The target is a lipoprotein from Bacteroidales.

Target sequence: MKQILYTLLCSIMIVGTISCGNSNKKKPASGDLSSKQKKELRQLAKKIKVKLEEKKNRIIKTINTPYGDNSTVYTFDGDKCIGYKETIAFTDAETAKKTHDGLKEVNDLSHTMKNLSVNGKILSYEYSQETIDGMYEGMTRAQVLEQIKKEIKQSEEFFK

Starting minibinder: QSYLRLFKNKNPKEILKAASKLAKTMDPKHAVILQKFLVALIIFLEDDDDDDDLKFLVQILEQFAKESNNEELQEFVNEFKEYIQ

This is the structural model for those sequences.
Amino acid sequence: MKQILYTLLCSIMIVGTISCGNSNKKKPASGDLSSKQKKELRQLAKKIKVKLEEKKNRIIKTINTPYGDNSTVYTFDGDKCIGYKETIAFTDAETAKKTHDGLKEVNDLSHTMKNLSVNGKILSYEYSQETIDGMYEGMTRAQVLEQIKKEIKQSEEFFK
Amino acid sequence: QSYLRLFKNKNPKEILKAASKLAKTMDPKHAVILQKFLVALIIFLEDDDDDDDLKFLVQILEQFAKESNNEELQEFVNEFKEYIQ
Repeated sequence: MKQILYTLLCSIMIVGTISCGNSNKKKPASGDLSSKQKKELRQLAKKIKVKLEEKKNRIIKTINTPYGDNSTVYTFDGDKCIGYKETIAFTDAETAKKTHDGLKEVNDLSHTMKNLSVNGKILSYEYSQETIDGMYEGMTRAQVLEQIKKEIKQSEEFFK
Repeated sequence: QSYLRLFKNKNPKEILKAASKLAKTMDPKHAVILQKFLVALIIFLEDDDDDDDLKFLVQILEQFAKESNNEELQEFVNEFKEYIQ
């Protein structure tokens, strides 16, 4: 269970970690993390490695964790993002299958993903062009890259 | 729009329908993030095994709801918090 949570959260938290910055000083109403949870997050943060590679027509983000490895490939035609593929290597096939089945249920309603598949421990999917356009329309490749770097930095701040 | 009954009944198809309706009100980046949270939520609700992980998920989802400025998502999260106590 923790593998699914942390694998998805690592994928989610890099994209959505703006919410975890200190710009809002309010305490959450119920949301002080326990001392145990804070310790677990700090220990996880020490073990996460993020690599960002720029290629001619691709940006490749790799996240290595004790619970699995996430690879995101952003493909470009000039300044237009034309591909967004996630590949998740879990530590076991049962976790990969449960995650696949959950994503399929969501995708049957949202239709945001294509080529969703699982083979052993490896789960992969791509976002549709309509979804990519919704995220990045009007952005150059340089702007997309800067957003990715900002998301990585914000994710690191969350684990502090 | 009370989500509490959906959570108590642990009906994953109805939870997904309500959340899909929420996702249509959101920026596509936020909608994608919500979809991944929903996968984790459904798996935890079906397994019933670890309250600490569910509470952690809800805390993260609460922070995300605040950053998205989506009042419907904030209501969804508040009712989910009440369910897990």

All structures were modelled, and whether an edit strengthened, weakened or maintained binding was decided by computation, not experiment.

## Round 1: P28F+I33V+Q35M+F44W

These four edits in the binder's helix 3 were predicted to be deleterious and were discarded. Phe28 reached the target's Thr131 and Met135, beyond proline's contact with Gly134, while Val33 traded Val15 for Gly16. However, Met35 could not keep glutamine's hydrogen bond to the target's Thr112, and Trp44 lost Leu5. No single edit could be blamed.

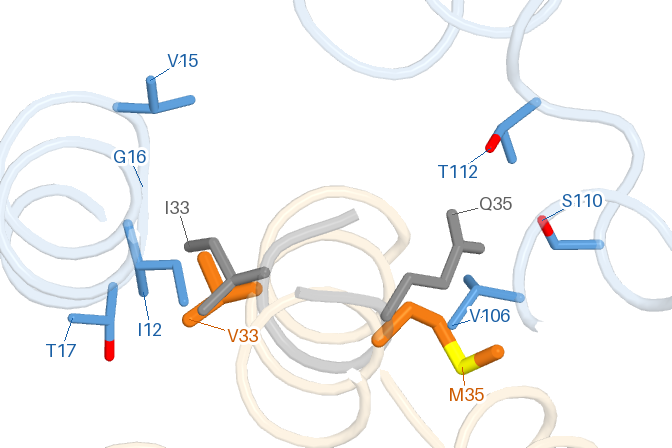
Q35M and I33V near the target's Ile12, Val106 and Thr112, with old side chains gray, new ones orange and target residues blue. In every panel, a dashed line is a polar contact in that particular model; the description keeps to bonds found in a majority of the models.

## Round 2: L16E+I33F

This pair was predicted to destabilize the complex severely, so the parent stayed. The binder's Leu16 had rested against the target's Glu105 and Leu109, and Ile33 against Ile12 and Val15. The variant could not be placed reliably, but a carboxylate beside Glu105 or a crowded ring at position 33 could each have been responsible.

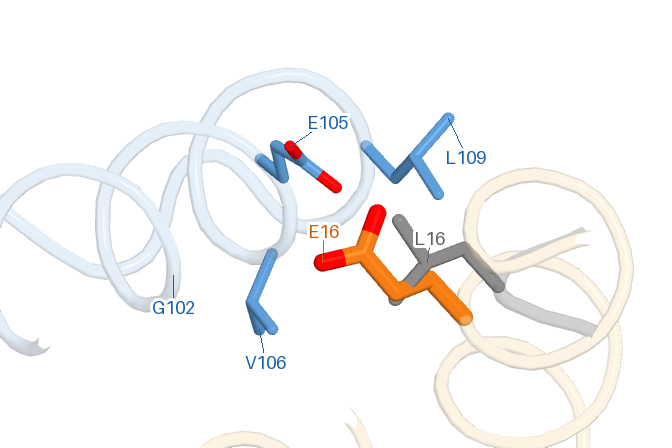
L16E beside the target's Glu105, Val106 and Leu109.

## Round 3: Q59R

Q59R was predicted to be neutral and was not kept. In the binder's helix 4, Gln59 had leaned on Leu33 in a target loop. Arginine only grazed the neighboring Asp32, forming no salt bridge despite their opposite charges.

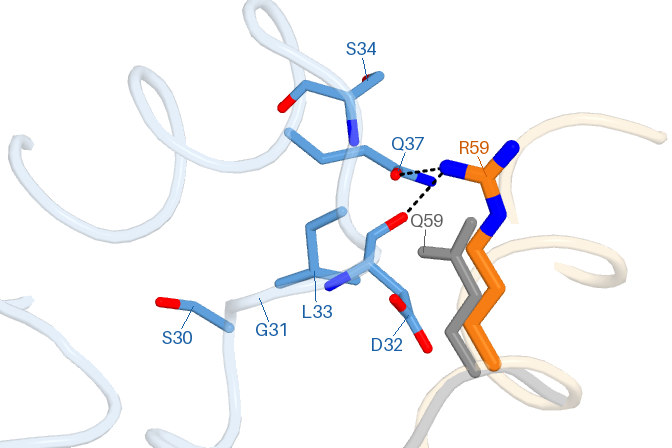
Q59R near the target's Asp32 and Leu33.

## Round 4: K36M

The modelled interaction got weaker with K36M, which was rejected. The binder's Lys36 had formed a salt bridge with the target's Glu86 and hydrogen bonds with Ser11 and Tyr125. Methionine settled against Leu8, Ile88 and Leu103 instead, and the binder shifted. Hydrophobic contact apparently could not replace the polar network that held it in register.

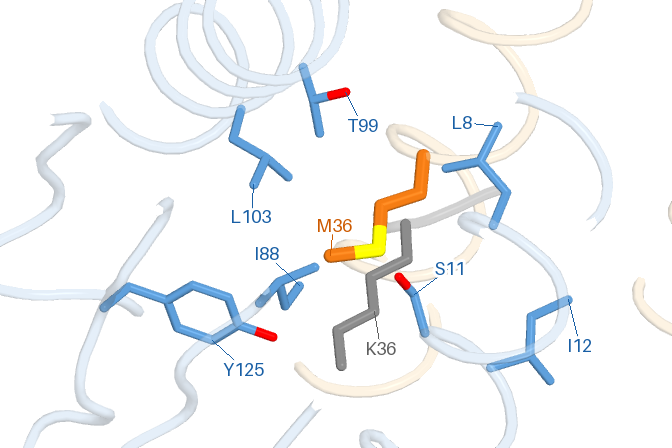
K36M among the target's Leu8, Ser11, Ile88, Leu103 and Tyr125.

## Round 5: V39M

V39M was predicted to be deleterious, leaving the parent in place. The binder's Val39 had nestled among the target's Leu8, Gly102, Leu103 and Val106. Methionine reached Thr99 but gave up Leu8 and Val106, and the salt bridge from binder Asp47 to target Lys98 disappeared. This hollow seemed to suit a compact side chain.

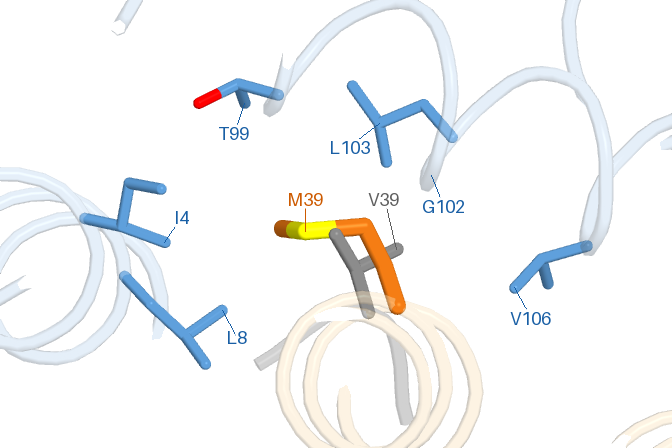
V39M amid the target's Leu8, Thr99, Gly102, Leu103 and Val106.

## Round 6: E67F

The modelled interface improved with E67F, and this design became the parent. In the binder's helix 4, Glu67 had touched the target's Ser19, whereas phenylalanine lay across Cys20, Gly21 and Asn22. A flat, uncharged ring probably covered this stretch better than a carboxylate, which is costly to shield from water.

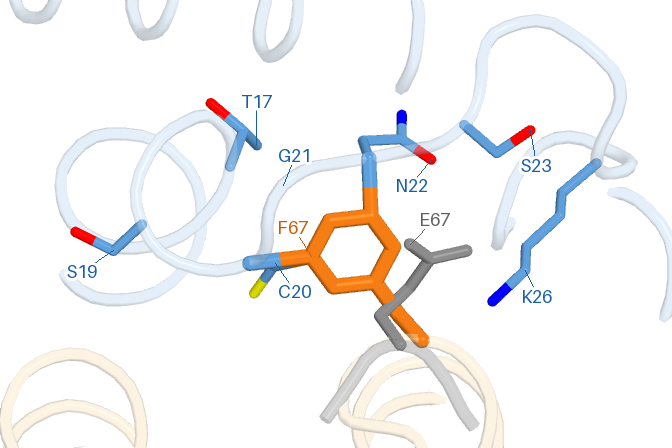
E67F alongside the target's Ser19, Cys20, Gly21 and Asn22.

## Round 7: K17F+I42S

Together these edits made the modelled interaction much weaker, and both were dropped. Phe17, in the binder's helix 2, met the target's Leu109 more fully than lysine had, but binder Leu16 lost that same partner. Ser42 gave up isoleucine's light contact with the target's Glu105 and Val106, and binder Val39 also lost Val106. The new ring may have disturbed existing packing, or serine may have removed its support.

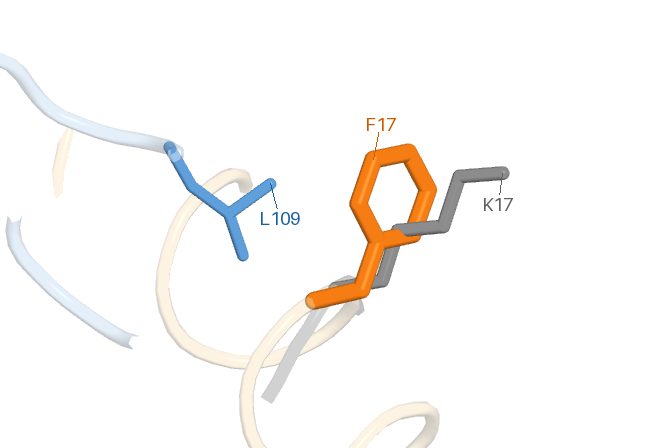
K17F next to the target's Leu109.

## Round 8: S20V+Q59A+I60H+Q63N

This set was predicted to be beneficial, and all four edits were carried forward. The binder's Val20 kept serine's contact with the target's Leu109 and added Ser110, which also gained a hydrogen bond from binder Gln35. His60 retained the target's Phe158 and exchanged Leu33 for Leu9, Asn63 settled against Ala29, and Ala59 remained peripheral. Better coverage around Leu109 was a plausible contributor, though no edit was tested alone.

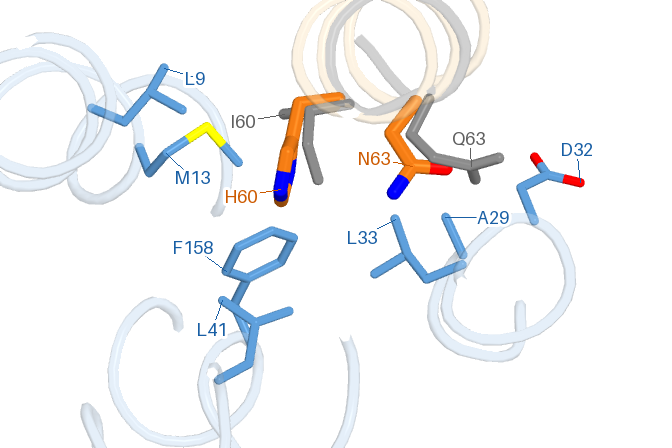
Q63N and I60H near the target's Leu9, Ala29, Leu33 and Phe158.

## Round 9: H30Y

H30Y left predicted binding essentially unchanged and was not adopted. His30, in the binder's helix 3, had only brushed the target's Ser19, and tyrosine found no lasting partner. The position appeared to contribute little.

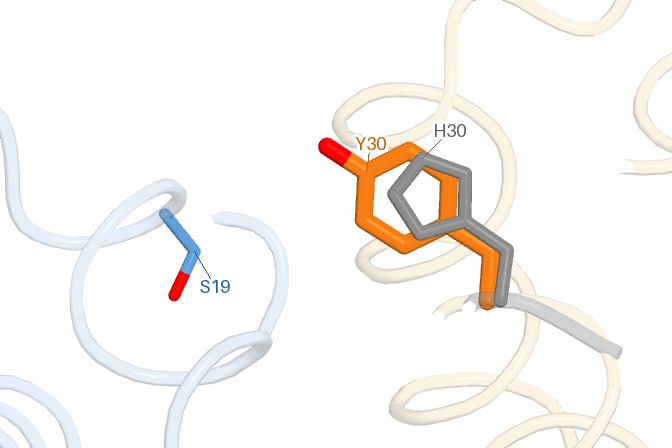
H30Y near the target's Ser19.

## Round 10: F64Y

The modelled interface deteriorated sharply with F64Y, so the parent was retained. Phe64, in the binder's helix 4, had skimmed the target's Cys20, while tyrosine pressed against Gly16 and Thr17. The added contact did not explain the loss. One possibility was that the hydroxyl became buried without a hydrogen-bond partner.

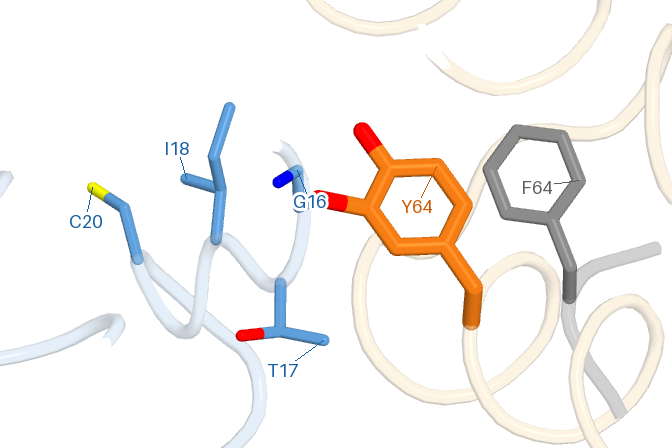
F64Y by the target's Gly16, Thr17 and Cys20.

## Round 11: P28M+K55E

These edits were predicted to stabilize the complex and gave a new parent. The binder's Met28 spread along a target helix over Thr131, Gly134 and Met135, where proline had met only Gly134. Glu55 hydrogen-bonded to the target's Gln37, whereas lysine had lacked a regular partner. Either could have helped. Phe28 had reached the same patch in round 1, where its companion edits may have masked a benefit.

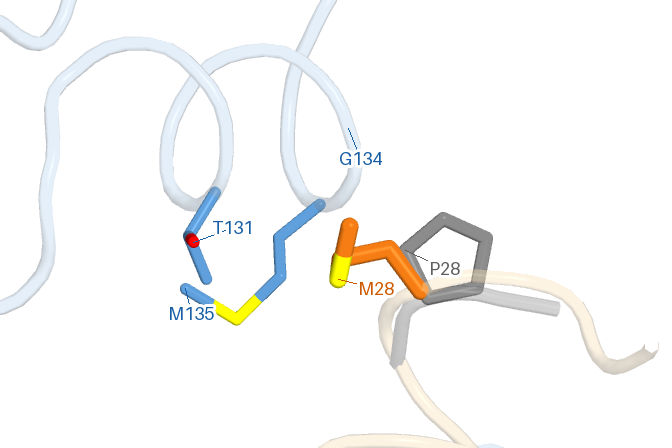
P28M against the target's Thr131, Gly134 and Met135.

## Round 12: L38F+V39M+I43T+L57F

This combination was predicted to be strongly deleterious and was discarded. The binder's Phe38 lost leucine's faint contact with the target's Val106, and Thr43 touched Met1 in place of Ile4 and Lys98. Met39 again extended to the target's Thr99, and Phe57 gained a firmer hold on Leu5. V39M had already been unfavorable alone, and a smaller, polar residue at 43 may have added to the cost.

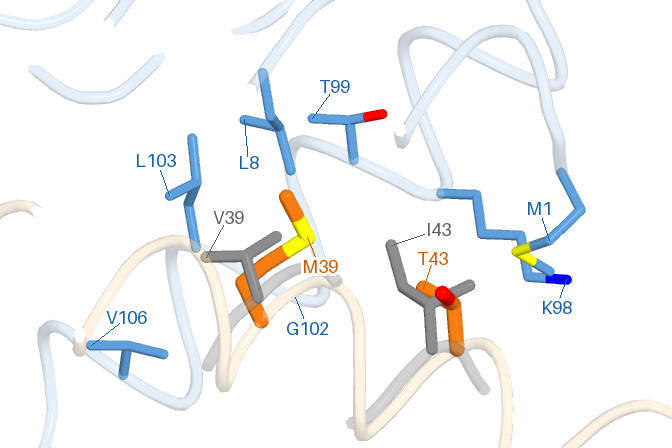
V39M and I43T near the target's Met1, Leu8, Lys98 and Thr99.

## Round 13: D47N

The modelled interaction held steady with D47N, and the parent was unchanged. Asp47, in a binder loop, had formed a salt bridge with the target's Lys98, which asparagine abandoned. The bridge was evidently dispensable, as ion pairs exposed to water often are.

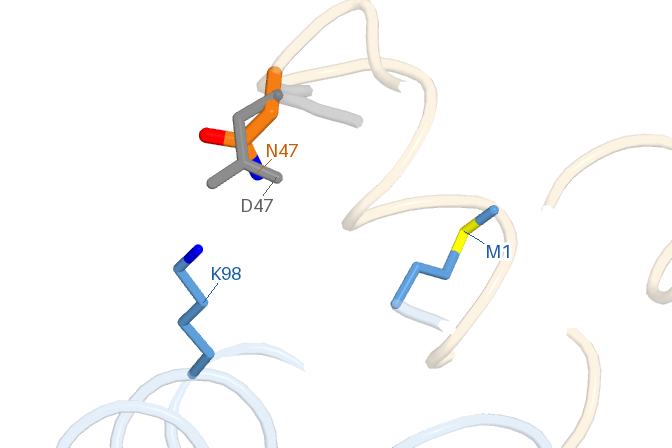
D47N near the target's Met1 and Lys98.

## Round 14: I42V

I42V was predicted to destabilize the complex and was rejected. The binder's Ile42 had lightly touched the target's Gly102 and Glu105, and valine reached only Glu105. So small a difference hardly explained the result, but both substitutions here shortened the side chain and both designs fared worse, suggesting that isoleucine's bulk supported nearby packing.

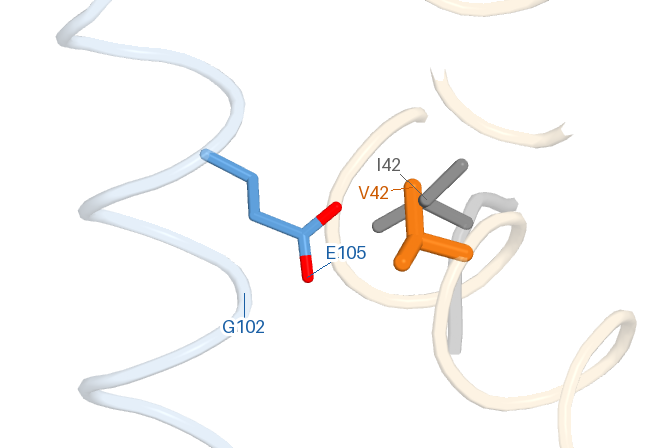
I42V facing the target's Gly102 and Glu105.

## Round 15: K17Q+I33M+L38T+F67Y

With these edits the modelled interface deteriorated, and none was kept. The binder's Gln17 loosened lysine's contact with the target's Leu109, which binder Leu16 also lost. Met33 moved from the target's Ile12 to Ile14, Thr38 no longer reached Val106, and Tyr67 left Cys20 for Lys26. Several hydrophobic contacts were disturbed at once, so the cause remained unresolved.

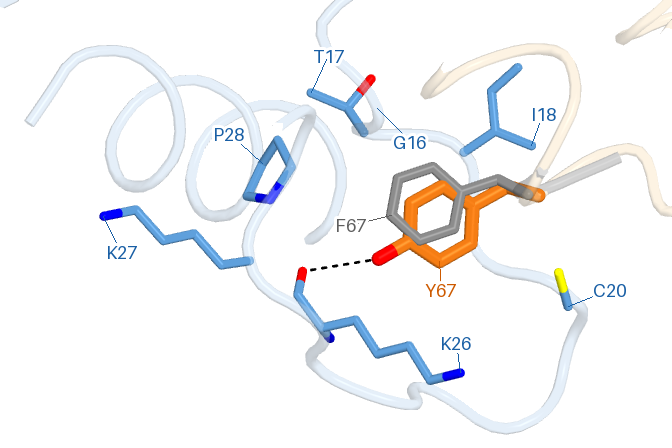
F67Y near the target's Cys20 and Lys26.

## Round 16: A59I

A59I was predicted to be neutral, so alanine stayed. The binder's Ile59 kept alanine's contact with the target's Leu33 and added Asp32, to no evident benefit. As with arginine in round 3, this loop seemed indifferent to the side chain offered.

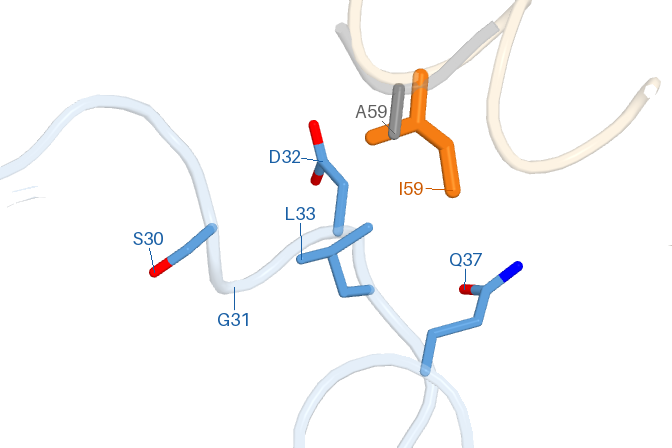
A59I beside the target's Asp32 and Leu33.

## Round 17: E46M+H60F

The modelled interaction got weaker with this pair, which was set aside. Met46 removed the binder glutamate that had sat near the target's like-charged Glu105, but made no stable contact itself. Phe60 kept histidine's contacts with the target's Leu9 and Phe158 while swapping Met13 for Leu41. Relieving a possible repulsion brought no net gain, and the contacts did not reveal which edit was costly.

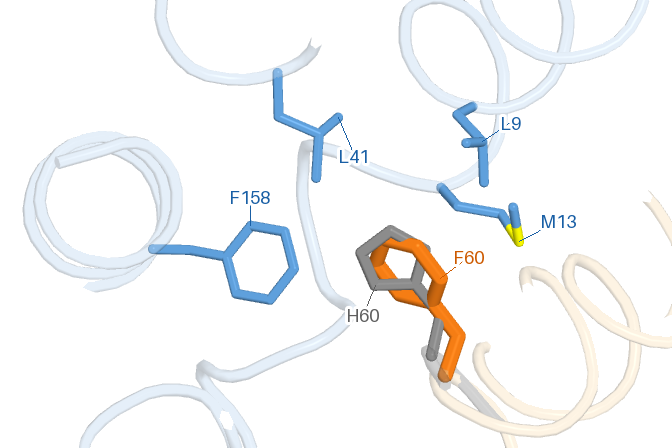
H60F among the target's Leu9, Met13, Leu41 and Phe158.

## Round 18: Q35M+E55I

Predicted binding stayed about the same with these edits, and the parent was retained. The binder's Met35 still touched the target's Val106 and replaced glutamine's hydrogen bonds to Ser110 and Thr112 with nonpolar contact. Ile55 lost the hydrogen bond to the target's Gln37. These bonds seemed replaceable, perhaps offset by new packing, which hinted that Met28 had mattered more than Glu55 in round 11.

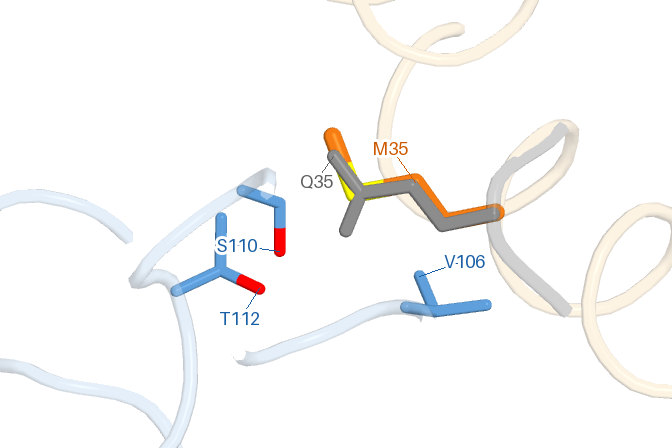
Q35M by the target's Val106, Ser110 and Thr112.

## The best design

The best design came from round 11 and carried S20V+P28M+K55E+Q59A+I60H+Q63N+E67F. It was predicted to bind far better than the starting minibinder, with a confidently modelled interface.

Final sequence: QSYLRLFKNKNPKEILKAAVKLAKTMDMKHAVILQKFLVALIIFLEDDDDDDDLEFLVAHLENFAKFSNNEELQEFVNEFKEYIQ

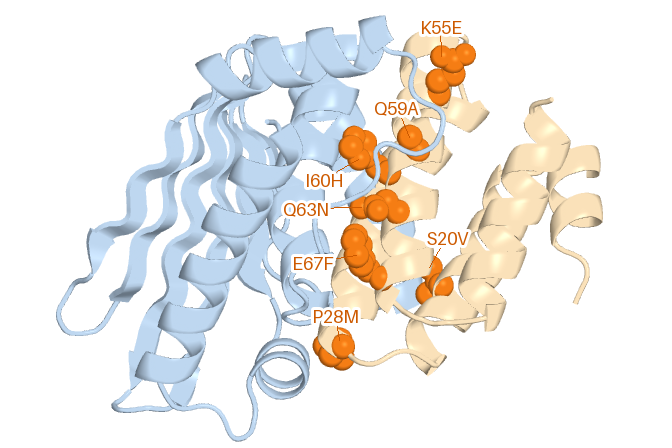
The final complex, with the target pale blue, the binder pale orange and side chains that differ from the start as orange spheres.

## What the target wants

The predictions favored an interface centered on the binder's helix 3. There, Lys36 supplied a positive charge for the target's Glu86, and compact Val39 fitted against Leu8, Gly102 and Leu103. Hydrophobic Ile33, Phe37 and Ile43 covered the target's N-terminal helix, with Ile42 apparently in support.

On the flanks, the predictions favored Leu16 and Val20 against the target's Leu109, Met28 over Gly134 and Met135, and Phe67 on Cys20. The binder's Phe56 and His60 added ring contacts around the target's Tyr6, Leu9 and Phe158. Among the adopted edits, only E67F showed its benefit in isolation. Binder positions 30, 47 and 59 tolerated the substitutions tried, as did 35 and 55 together.

The predictions argued against removing the charge at binder position 36, lengthening 39, shortening 42 or adding a hydroxyl to Phe64. Designs in which Leu16 was replaced or lost the target's Leu109 also fared worse, though other changes always accompanied this. Extra contacts were favored only in designs that left the central fit intact.